Mutating a nanobody against a sesame cysteine proteinase inhibitor

The starting design is a nanobody that rests its three CDR loops and part of its framework against a cysteine proteinase inhibitor from Sesamum. Every structure and verdict here comes from computation, not from binding measurements.

Target, possibly one domain of the protein: MCISKIGGAPYPVEVTPEINDLGRFAVDEYNKKENTLLEFKEVYSAEKQLVNGFNYFLTLEAANEGKNNLYEATVFVTWEDNAKQLTAFKIVKARPGDIYPVEIDLGRFVVEEHNK

Starting nanobody: QVQLQESGGGLVQPGGSLRLSCAASGSFLSGFSMGWYRQAPGKQRELVAAIDPGDNIYYADSVKGRFTISRDNAKNTVYLQMNSLKPEDTAVYYCTAHDDRTLPTYWGQGTQVTVSS

Predicted structure:
Amino acid sequence: MCISKIGGAPYPVEVTPEINDLGRFAVDEYNKKENTLLEFKEVYSAEKQLVNGFNYFLTLEAANEGKNNLYEATVFVTWEDNAKQLTAFKIVKARPGDIYPVEIDLGRFVVEEHNK
Amino acid sequence: QVQLQESGGGLVQPGGSLRLSCAASGSFLSGFSMGWYRQAPGKQRELVAAIDPGDNIYYADSVKGRFTISRDNAKNTVYLQMNSLKPEDTAVYYCTAHDDRTLPTYWGQGTQVTVSS
């Protein structure tokens, strides 16, 4: 069941160097949290959602021990000072270009609370 | 780079209305999420209303049904229509803009709204 989100529907945004930096932040934060060594490659696509602040939903590529995988990450960015928080990070088991829903709370595929 | 100038603040009685305007220069608003923050004395700042480039709108629960945000891209201006004003709406109201591509947040100087009998 979808949990109602504050604000609007996510919409696509251009993948700029600043958006790639959000992807690098997501991988770096995931590595710190999970004690992993993913190597960030690039953001493939991004969506932005207005909430009380902004959710960025990123599809990104990172290498795991030399093997490139596709991941979905959600980064919350505060309005006031652009502070960033990784709120979801999950491997996608489909080929690049195919979106494979994961257990996390994605804006388009809202899930249960435990997937925040 | 982007400069924001608010207007329309003032003193109004409870139940009254005010319309805040925020004119932008230095860039077009159509590429930005625009919002209104407010801060009352002794309280934390809060986002009151916001509108994104796709015209999706956010309102704080405390103002839903009373405040309306809108924008006029031809005038490079965003508005906050405030109806049914209450004393607890007394605050400095700040126009703010956030670049769609993540980073700079721009702020106006603020305009005082006082709701008092």

Numbering runs sequentially along each chain, without an antibody scheme. Target Trp79 is surrounded by binder Ser33, Tyr37, Leu47, Ala50, Thr96, His98 and Thr105. CDR2 covers target Tyr11 and Leu50 through Asn52. Binder Arg45 forms a salt bridge with target Glu80, as does binder Asp100 with target Lys48. Each mutant changes the nanobody and is compared with the baseline, the best design so far.

Met34 to Tyr, Tyr58 to Leu and Asp99 to Pro are together predicted to be severely damaging. No reliable complex emerges. Tyr58 had covered target Leu50, Val51 and Asn52, while the other two only grazed the target. Losing that ring could matter, but so could crowding the fold at 34 or stiffening CDR3 with proline.

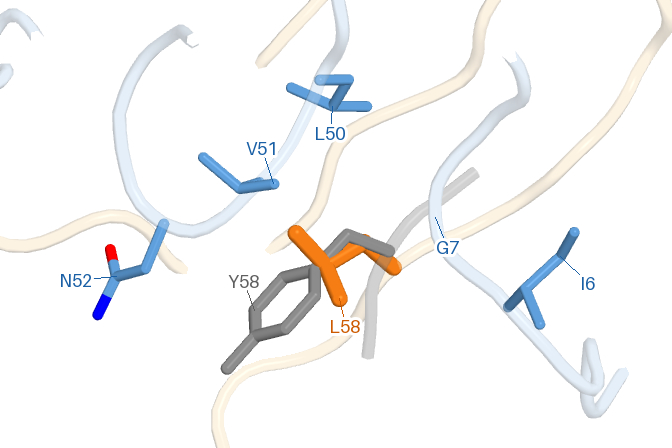
Tyr58 to Leu near target Leu50, Val51 and Asn52, with the old side chain gray, the new one orange and the target blue. Only one of the repeated predictions is pictured each time, with dashes for its possible hydrogen bonds; only those that persist from model to model count as bonds in the text.

Phe28 to Ser, Ile57 to Thr, His98 to Asn and Thr105 to Asn are predicted to be advantageous, and become the baseline. Asn98 keeps histidine's contacts with target Phe54 and Trp79, but hydrogen bonds to target Lys48 instead of Asn82. Binder Asn105 picks up target Asn82 while retaining the bond to the Trp79 backbone, and binder Tyr37 gains a bond to the target Glu80 backbone. Positions 28 and 57 make no steady contact, so the richer polar network is the likelier explanation.

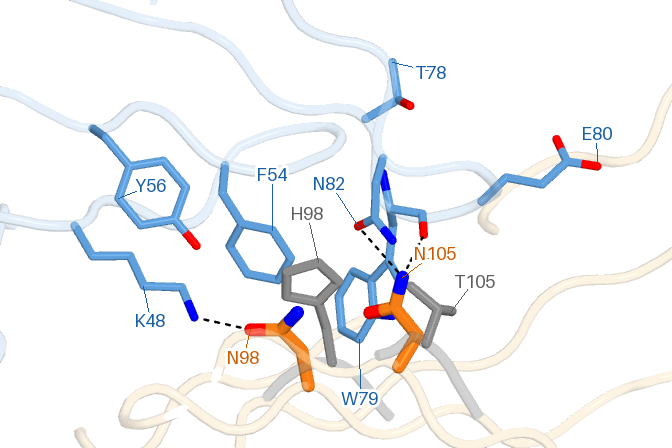
His98 to Asn and Thr105 to Asn with target Lys48, Phe54, Trp79 and Asn82.

Combining Gly35 to Tyr with Ala50 to Phe is predicted to be very damaging, leaving no dependable pose. Both small residues lay near target Trp79, with Ala50 also against target Leu50. Two aromatic rings probably fill space the tryptophan needs.

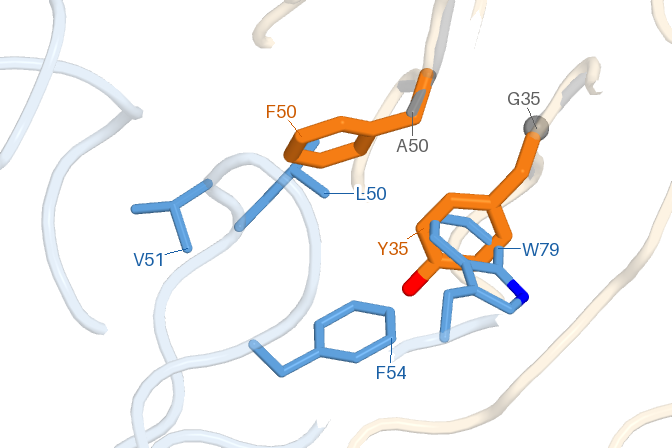
Gly35 to Tyr and Ala50 to Phe, overlaid on the earlier pose, near target Leu50 and Trp79.

For Asp52 to Tyr, Tyr58 to Phe and Asp100 to Tyr, the prediction is heavy damage, with the docking uncertain. Asp100 had paired with target Lys48 and hydrogen bonded to target Tyr11. Tyrosine cannot replace that charge, though added bulk at 52, beside target Leu50, is also suspect.

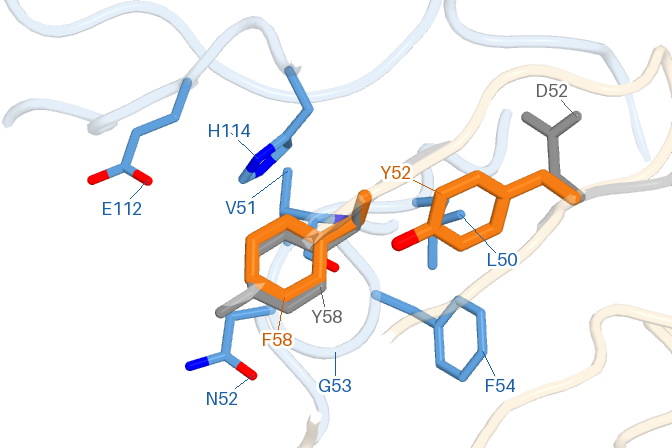
Asp52 to Tyr and Tyr58 to Phe, overlaid on the earlier pose, near target Leu50, Val51 and Asn52.

Ala50 to Val, Ile51 to Val, Asp52 to Tyr and Leu103 to Ile are predicted to be strongly damaging. The model cannot place this mutant reliably. Leu103 had nestled among target Glu18, Ile19, Leu22 and Tyr56, where a differently branched side chain may fit poorly. Enlarging positions 50 and 52 could also crowd target Leu50.

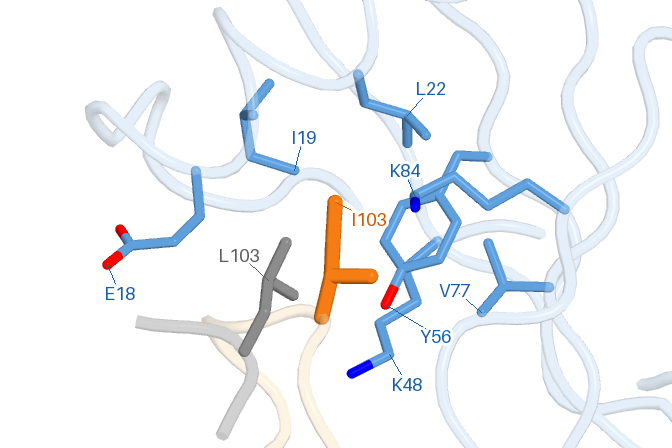
Leu103 to Ile among target Glu18, Ile19, Leu22 and Tyr56.

Ser33 to Asp with Thr57 to Ile comes out as highly damaging in the prediction. Asp33 keeps serine's contact with target Phe54, and adds a salt bridge to target Lys48 and a hydrogen bond to target Tyr11. However, binder Asp100 loses its hold on that tyrosine, so the two carboxylates may be competing. Ile57 makes no steady contact.

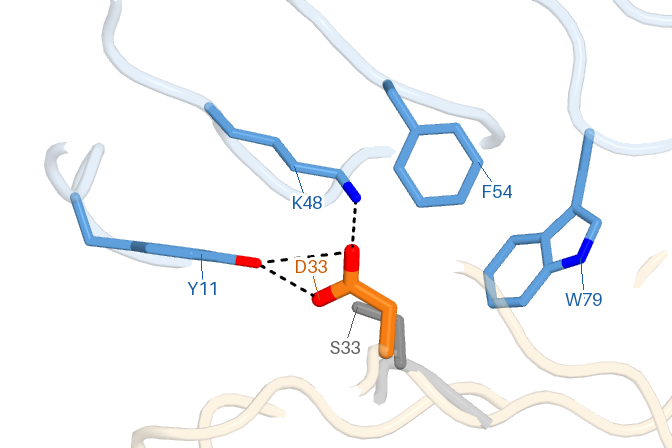
Ser33 to Asp with target Tyr11, Lys48, Phe54 and Trp79.

Ser33 to Pro, Asn56 to Leu, Asp99 to Glu and Arg101 to Gln are predicted to be badly damaging, and yield no trustworthy pose. Ser33 had touched target Phe54, Asn56 had touched target Gly8, and the Arg101 backbone had bonded to target Thr16. Proline might distort CDR1, but the cause is unresolved.

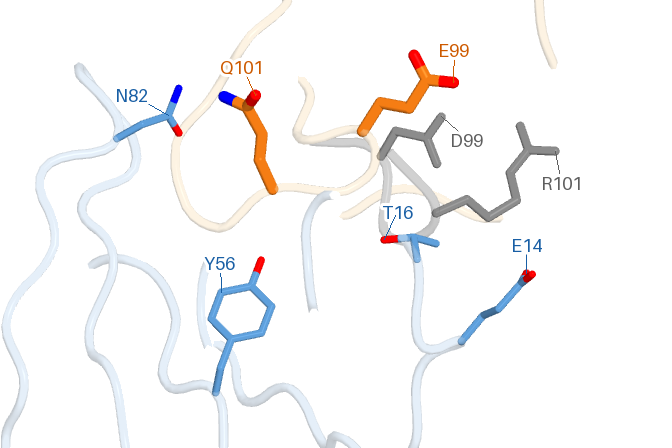
Asp99 to Glu and Arg101 to Gln, overlaid on the earlier pose, near target Glu14, Thr16 and Tyr56.

Pairing Pro53 to Phe with Asp100 to Asn is predicted to be severely damaging. No convincing complex forms. Both original residues lay against target Tyr11. Asparagine keeps aspartate's shape but cannot make the salt bridge to target Lys48, while phenylalanine may crowd the tyrosine.

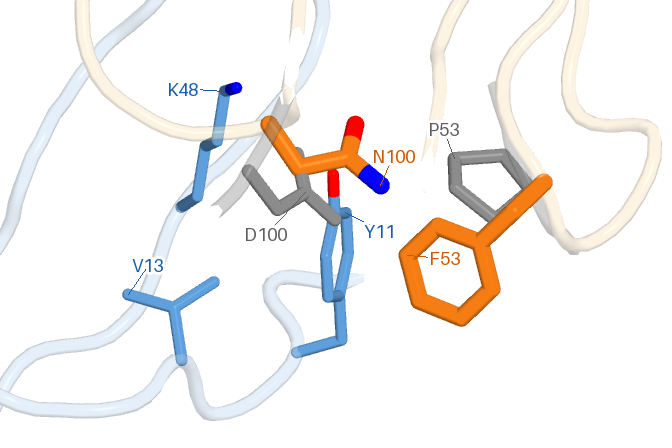
Pro53 to Phe and Asp100 to Asn, overlaid on the earlier pose, near target Tyr11, Val13 and Lys48.

Ser33 to Gly, Ala50 to Ile and Tyr58 to Val give a very damaging prediction and an unreliable pose. This is another enlargement of Ala50, consistent with tight space between target Leu50 and Trp79, although the two smaller replacements may also give up contact.

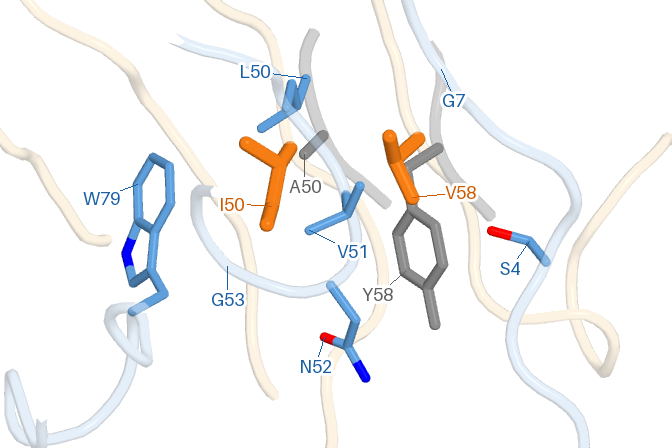
Ala50 to Ile and Tyr58 to Val near target Leu50, Val51, Asn52 and Trp79.

Arg101 to Ala plus Asn105 to Asp is predicted to be strongly damaging. Position 101 loses its backbone bond to target Thr16, Asp105 loses the bonds to target Trp79 and Asn82, and binder Asp100 releases target Tyr11. Unlike asparagine, aspartate has no side-chain hydrogen to donate, and nearby target Glu80 may repel it.

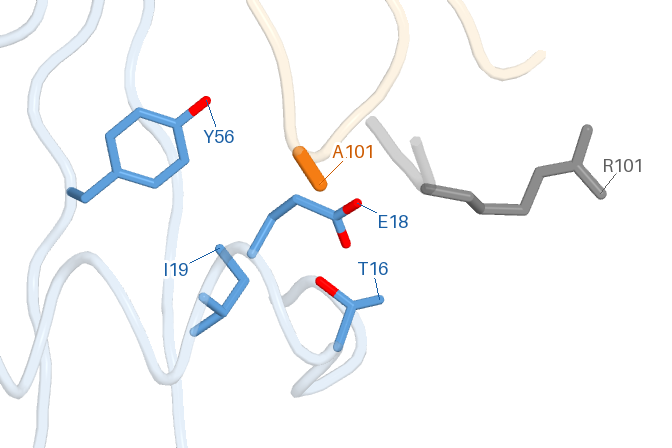
Arg101 to Ala, with the old binder overlaid on the new pose, near target Thr16, Glu18 and Tyr56.

Phe32 to Tyr, Ser33 to Asp, Gly54 to Val and Thr57 to Ile are predicted to be damaging. Val54 adds contact with target Tyr11, and binder Asn56 bonds to the target Ala9 backbone. Yet Asp33 again pairs with target Lys48 while binder Asp100 loses its bond to Tyr11, supporting the idea of competition. Binder Tyr37 also lets go of target Glu80.

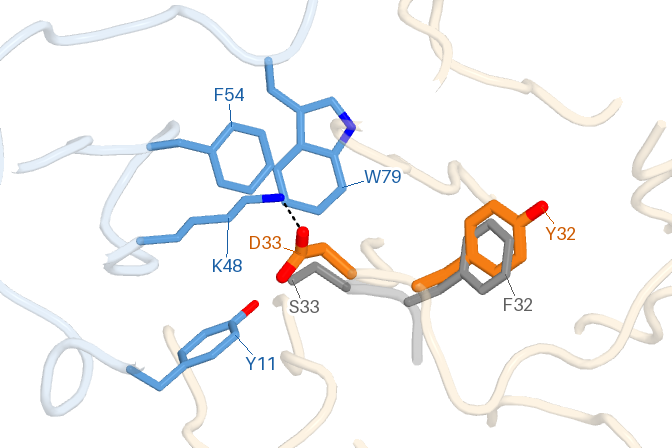
Phe32 to Tyr and Ser33 to Asp with target Tyr11, Lys48, Phe54 and Trp79.

Ser33 to Gly alongside Tyr58 to Ile is predicted to be highly damaging. Glycine gives up target Phe54, and isoleucine reaches target Leu50 and Val51 but no longer Asn52. The framework's grip on target Glu80 loosens too, suggesting a thinner interface overall.

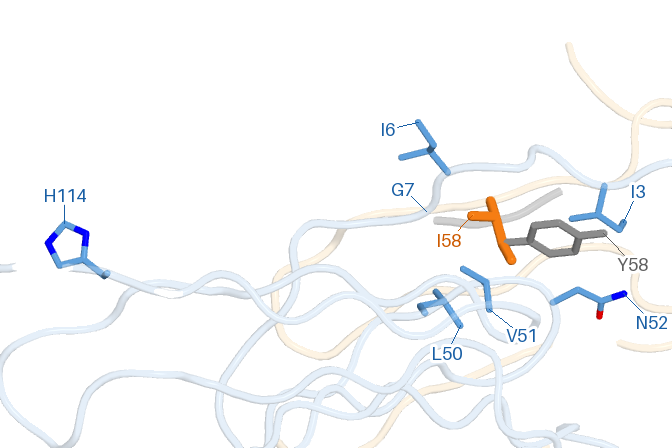
Tyr58 to Ile near target Leu50, Val51 and Asn52.

With Tyr58 to Arg and Asn105 to Asp, the prediction is severely damaging and the placement uncertain. Arginine brings charge to the largely nonpolar patch at target Leu50 and Val51, and Asp105 again removes a donor beside target Trp79. Either could be responsible.

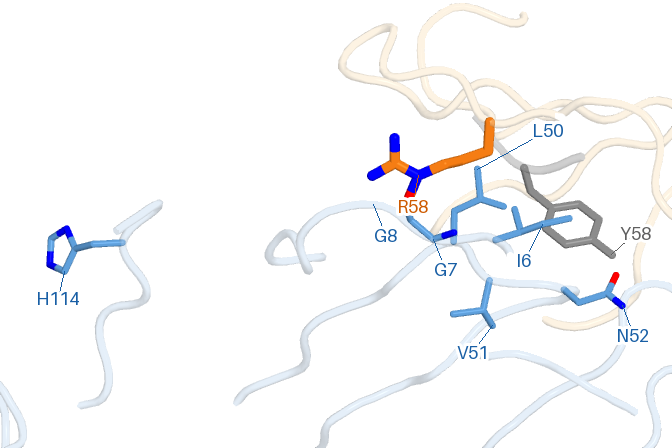
Tyr58 to Arg near target Leu50, Val51 and Asn52.

Asp52 to Asn, Thr96 to Ser, Arg101 to Thr and Asn105 to Ser are predicted to be very damaging. Both serines still hydrogen bond to target Trp79, and Asn52 keeps target Leu50 while adding Tyr11. But the backbone at 101 switches from target Thr16 to Tyr56, binder Leu103 loses target Ile19, and binder Leu47 loses Trp79. CDR3 seems to settle into a less favorable position.

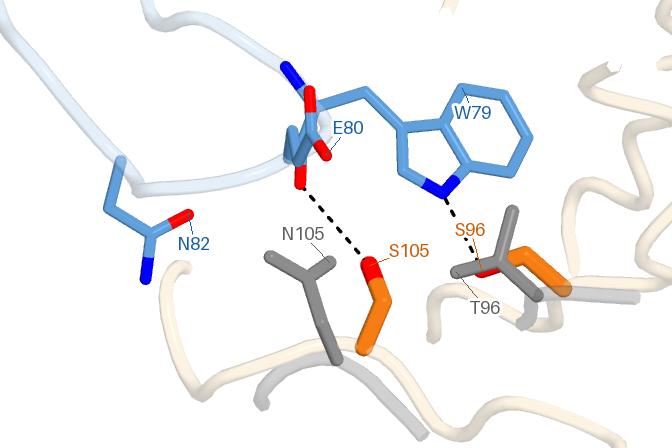
Thr96 to Ser and Asn105 to Ser with target Trp79, Glu80 and Asn82.

Ser28 to Thr, Asp55 to Gly, Thr57 to Ile and Asn105 to Thr are predicted to be tolerated, scoring about level, so the baseline stays. The first three make little or no contact. Thr105 drops the bond to target Asn82 but keeps the one to the Trp79 backbone, suggesting that the Asn82 bond is dispensable here.

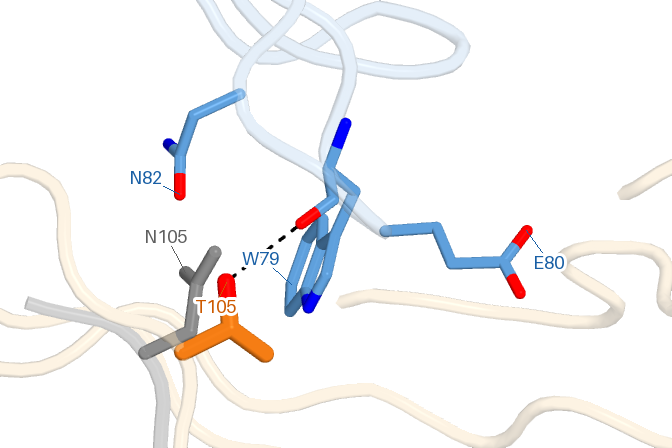
Asn105 to Thr with target Trp79, Glu80 and Asn82.

Ser33 to Thr with Thr57 to Ser is predicted to be heavily damaging. Thr33 adds target Leu50 and Trp79 to its Phe54 contact, while binder Leu103, Asn105 and Trp107 lose target Ile19, Asn82 and Glu80, respectively. The contacts do not readily explain so large a drop.

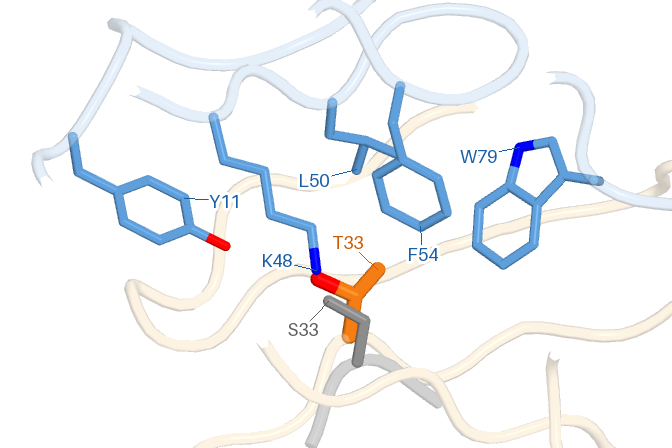
Ser33 to Thr with target Leu50, Phe54 and Trp79.

Gly54 to Val, Asp55 to Leu and Tyr58 to Asn are predicted to be advantageous and are carried forward. Val54 meets target Tyr11, and binder Asn56 again bonds to the target Ala9 backbone. Asn58 trades the ring's broad coverage for a hydrogen bond to the target Val51 backbone, still touching Leu50. That bond may supply what the nonpolar replacements at 58 could not, though no mutation is isolated. Leu55 makes no steady contact.

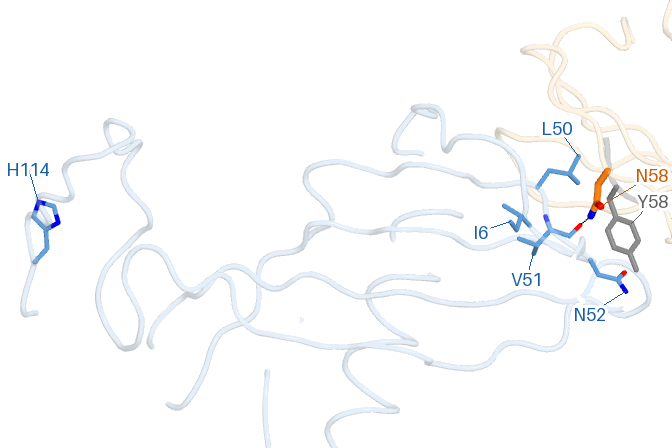
Tyr58 to Asn with target Leu50, Val51 and Asn52.

Leu29 to Ile and Pro104 to Lys are predicted to be strongly advantageous, making a new baseline. Neither position holds the target before or after. Instead, binder Arg101 gains a salt bridge to target Glu14 and rests against Thr16, and binder Asn105 adds a bond to target Trp79. Removing proline may let CDR3 seat better, but that is an inference.

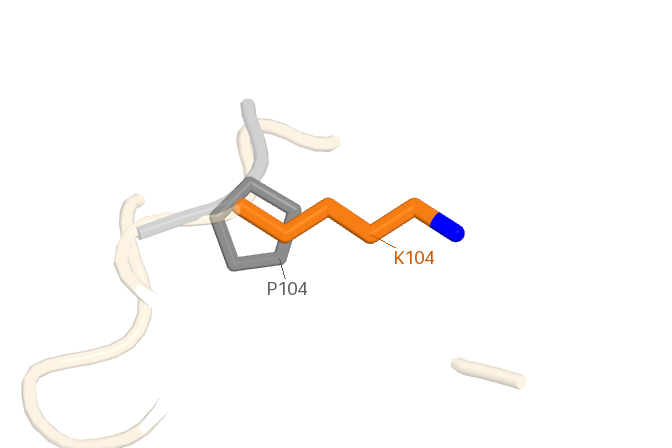
Pro104 to Lys, with no target residue close enough to draw.

Phe32 to Tyr, Ser33 to Thr, Asn58 to Tyr and Asn98 to Gln are predicted to be tolerated, with no clear gain, and are not kept. Thr33 bonds to target Lys48, Tyr58 regains its broad coverage, and Gln98 reaches target Tyr56 but leaves Trp79. Binder Leu103 loses target Glu18, and Asn105 loses its added bond. Gains and losses may cancel, and Thr33 is evidently acceptable in this setting.

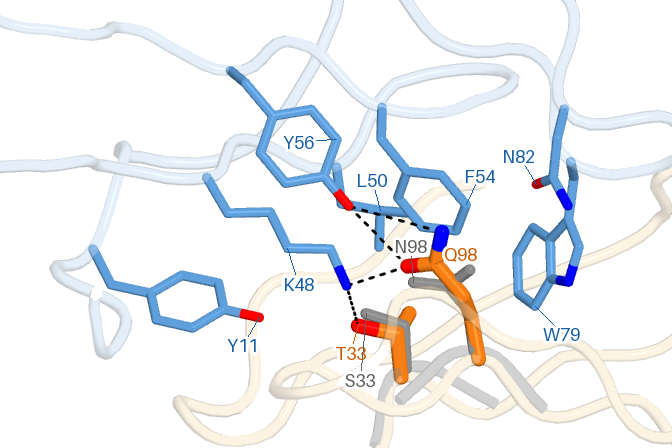
Ser33 to Thr and Asn98 to Gln with target Lys48, Phe54, Tyr56 and Trp79.

The best design carries Phe28 to Ser, Leu29 to Ile, Gly54 to Val, Asp55 to Leu, Ile57 to Thr, Tyr58 to Asn, His98 to Asn, Pro104 to Lys and Thr105 to Asn. It has a confidently modelled interface and is predicted to be far better than the start.

Final nanobody: QVQLQESGGGLVQPGGSLRLSCAASGSSISGFSMGWYRQAPGKQRELVAAIDPVLNTNYADSVKGRFTISRDNAKNTVYLQMNSLKPEDTAVYYCTANDDRTLKNYWGQGTQVTVSS

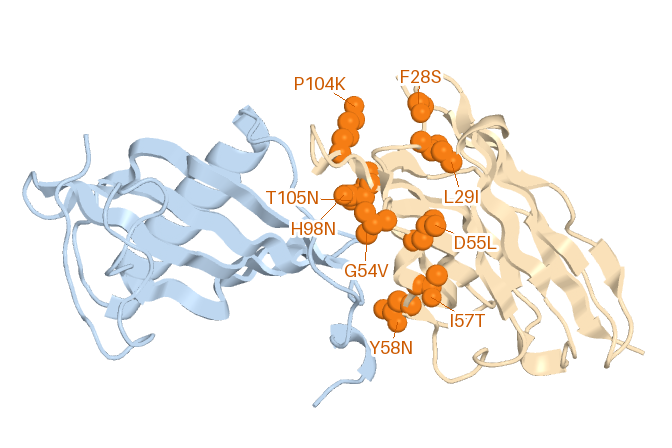
The final complex, with the target pale blue, the binder pale orange and the changed side chains as orange spheres.

The predictions favor a binder that leaves room for target Trp79, with Gly35 and Ala50 small, Tyr37 and Leu47 alongside, and neutral hydrogen-bonding side chains at 96, 98 and 105. They favor complementary charges: binder Arg45 for target Glu80, Asp100 for target Lys48, and Arg101 for target Glu14. Binder Leu103 suits the patch around target Ile19 and Leu22, Pro53 and Val54 suit target Tyr11, and asparagine or tyrosine at 58 suits target Leu50 and Val51. Lysine in place of proline at 104, together with Ile29, appears to help indirectly.

The predictions disfavor bulk at binder positions 35, 50 and 52, aspartate at 33 or 105, glycine at 33, and removing the charge at 100. Every mutant combines several mutations, so these preferences remain inferences about individual positions.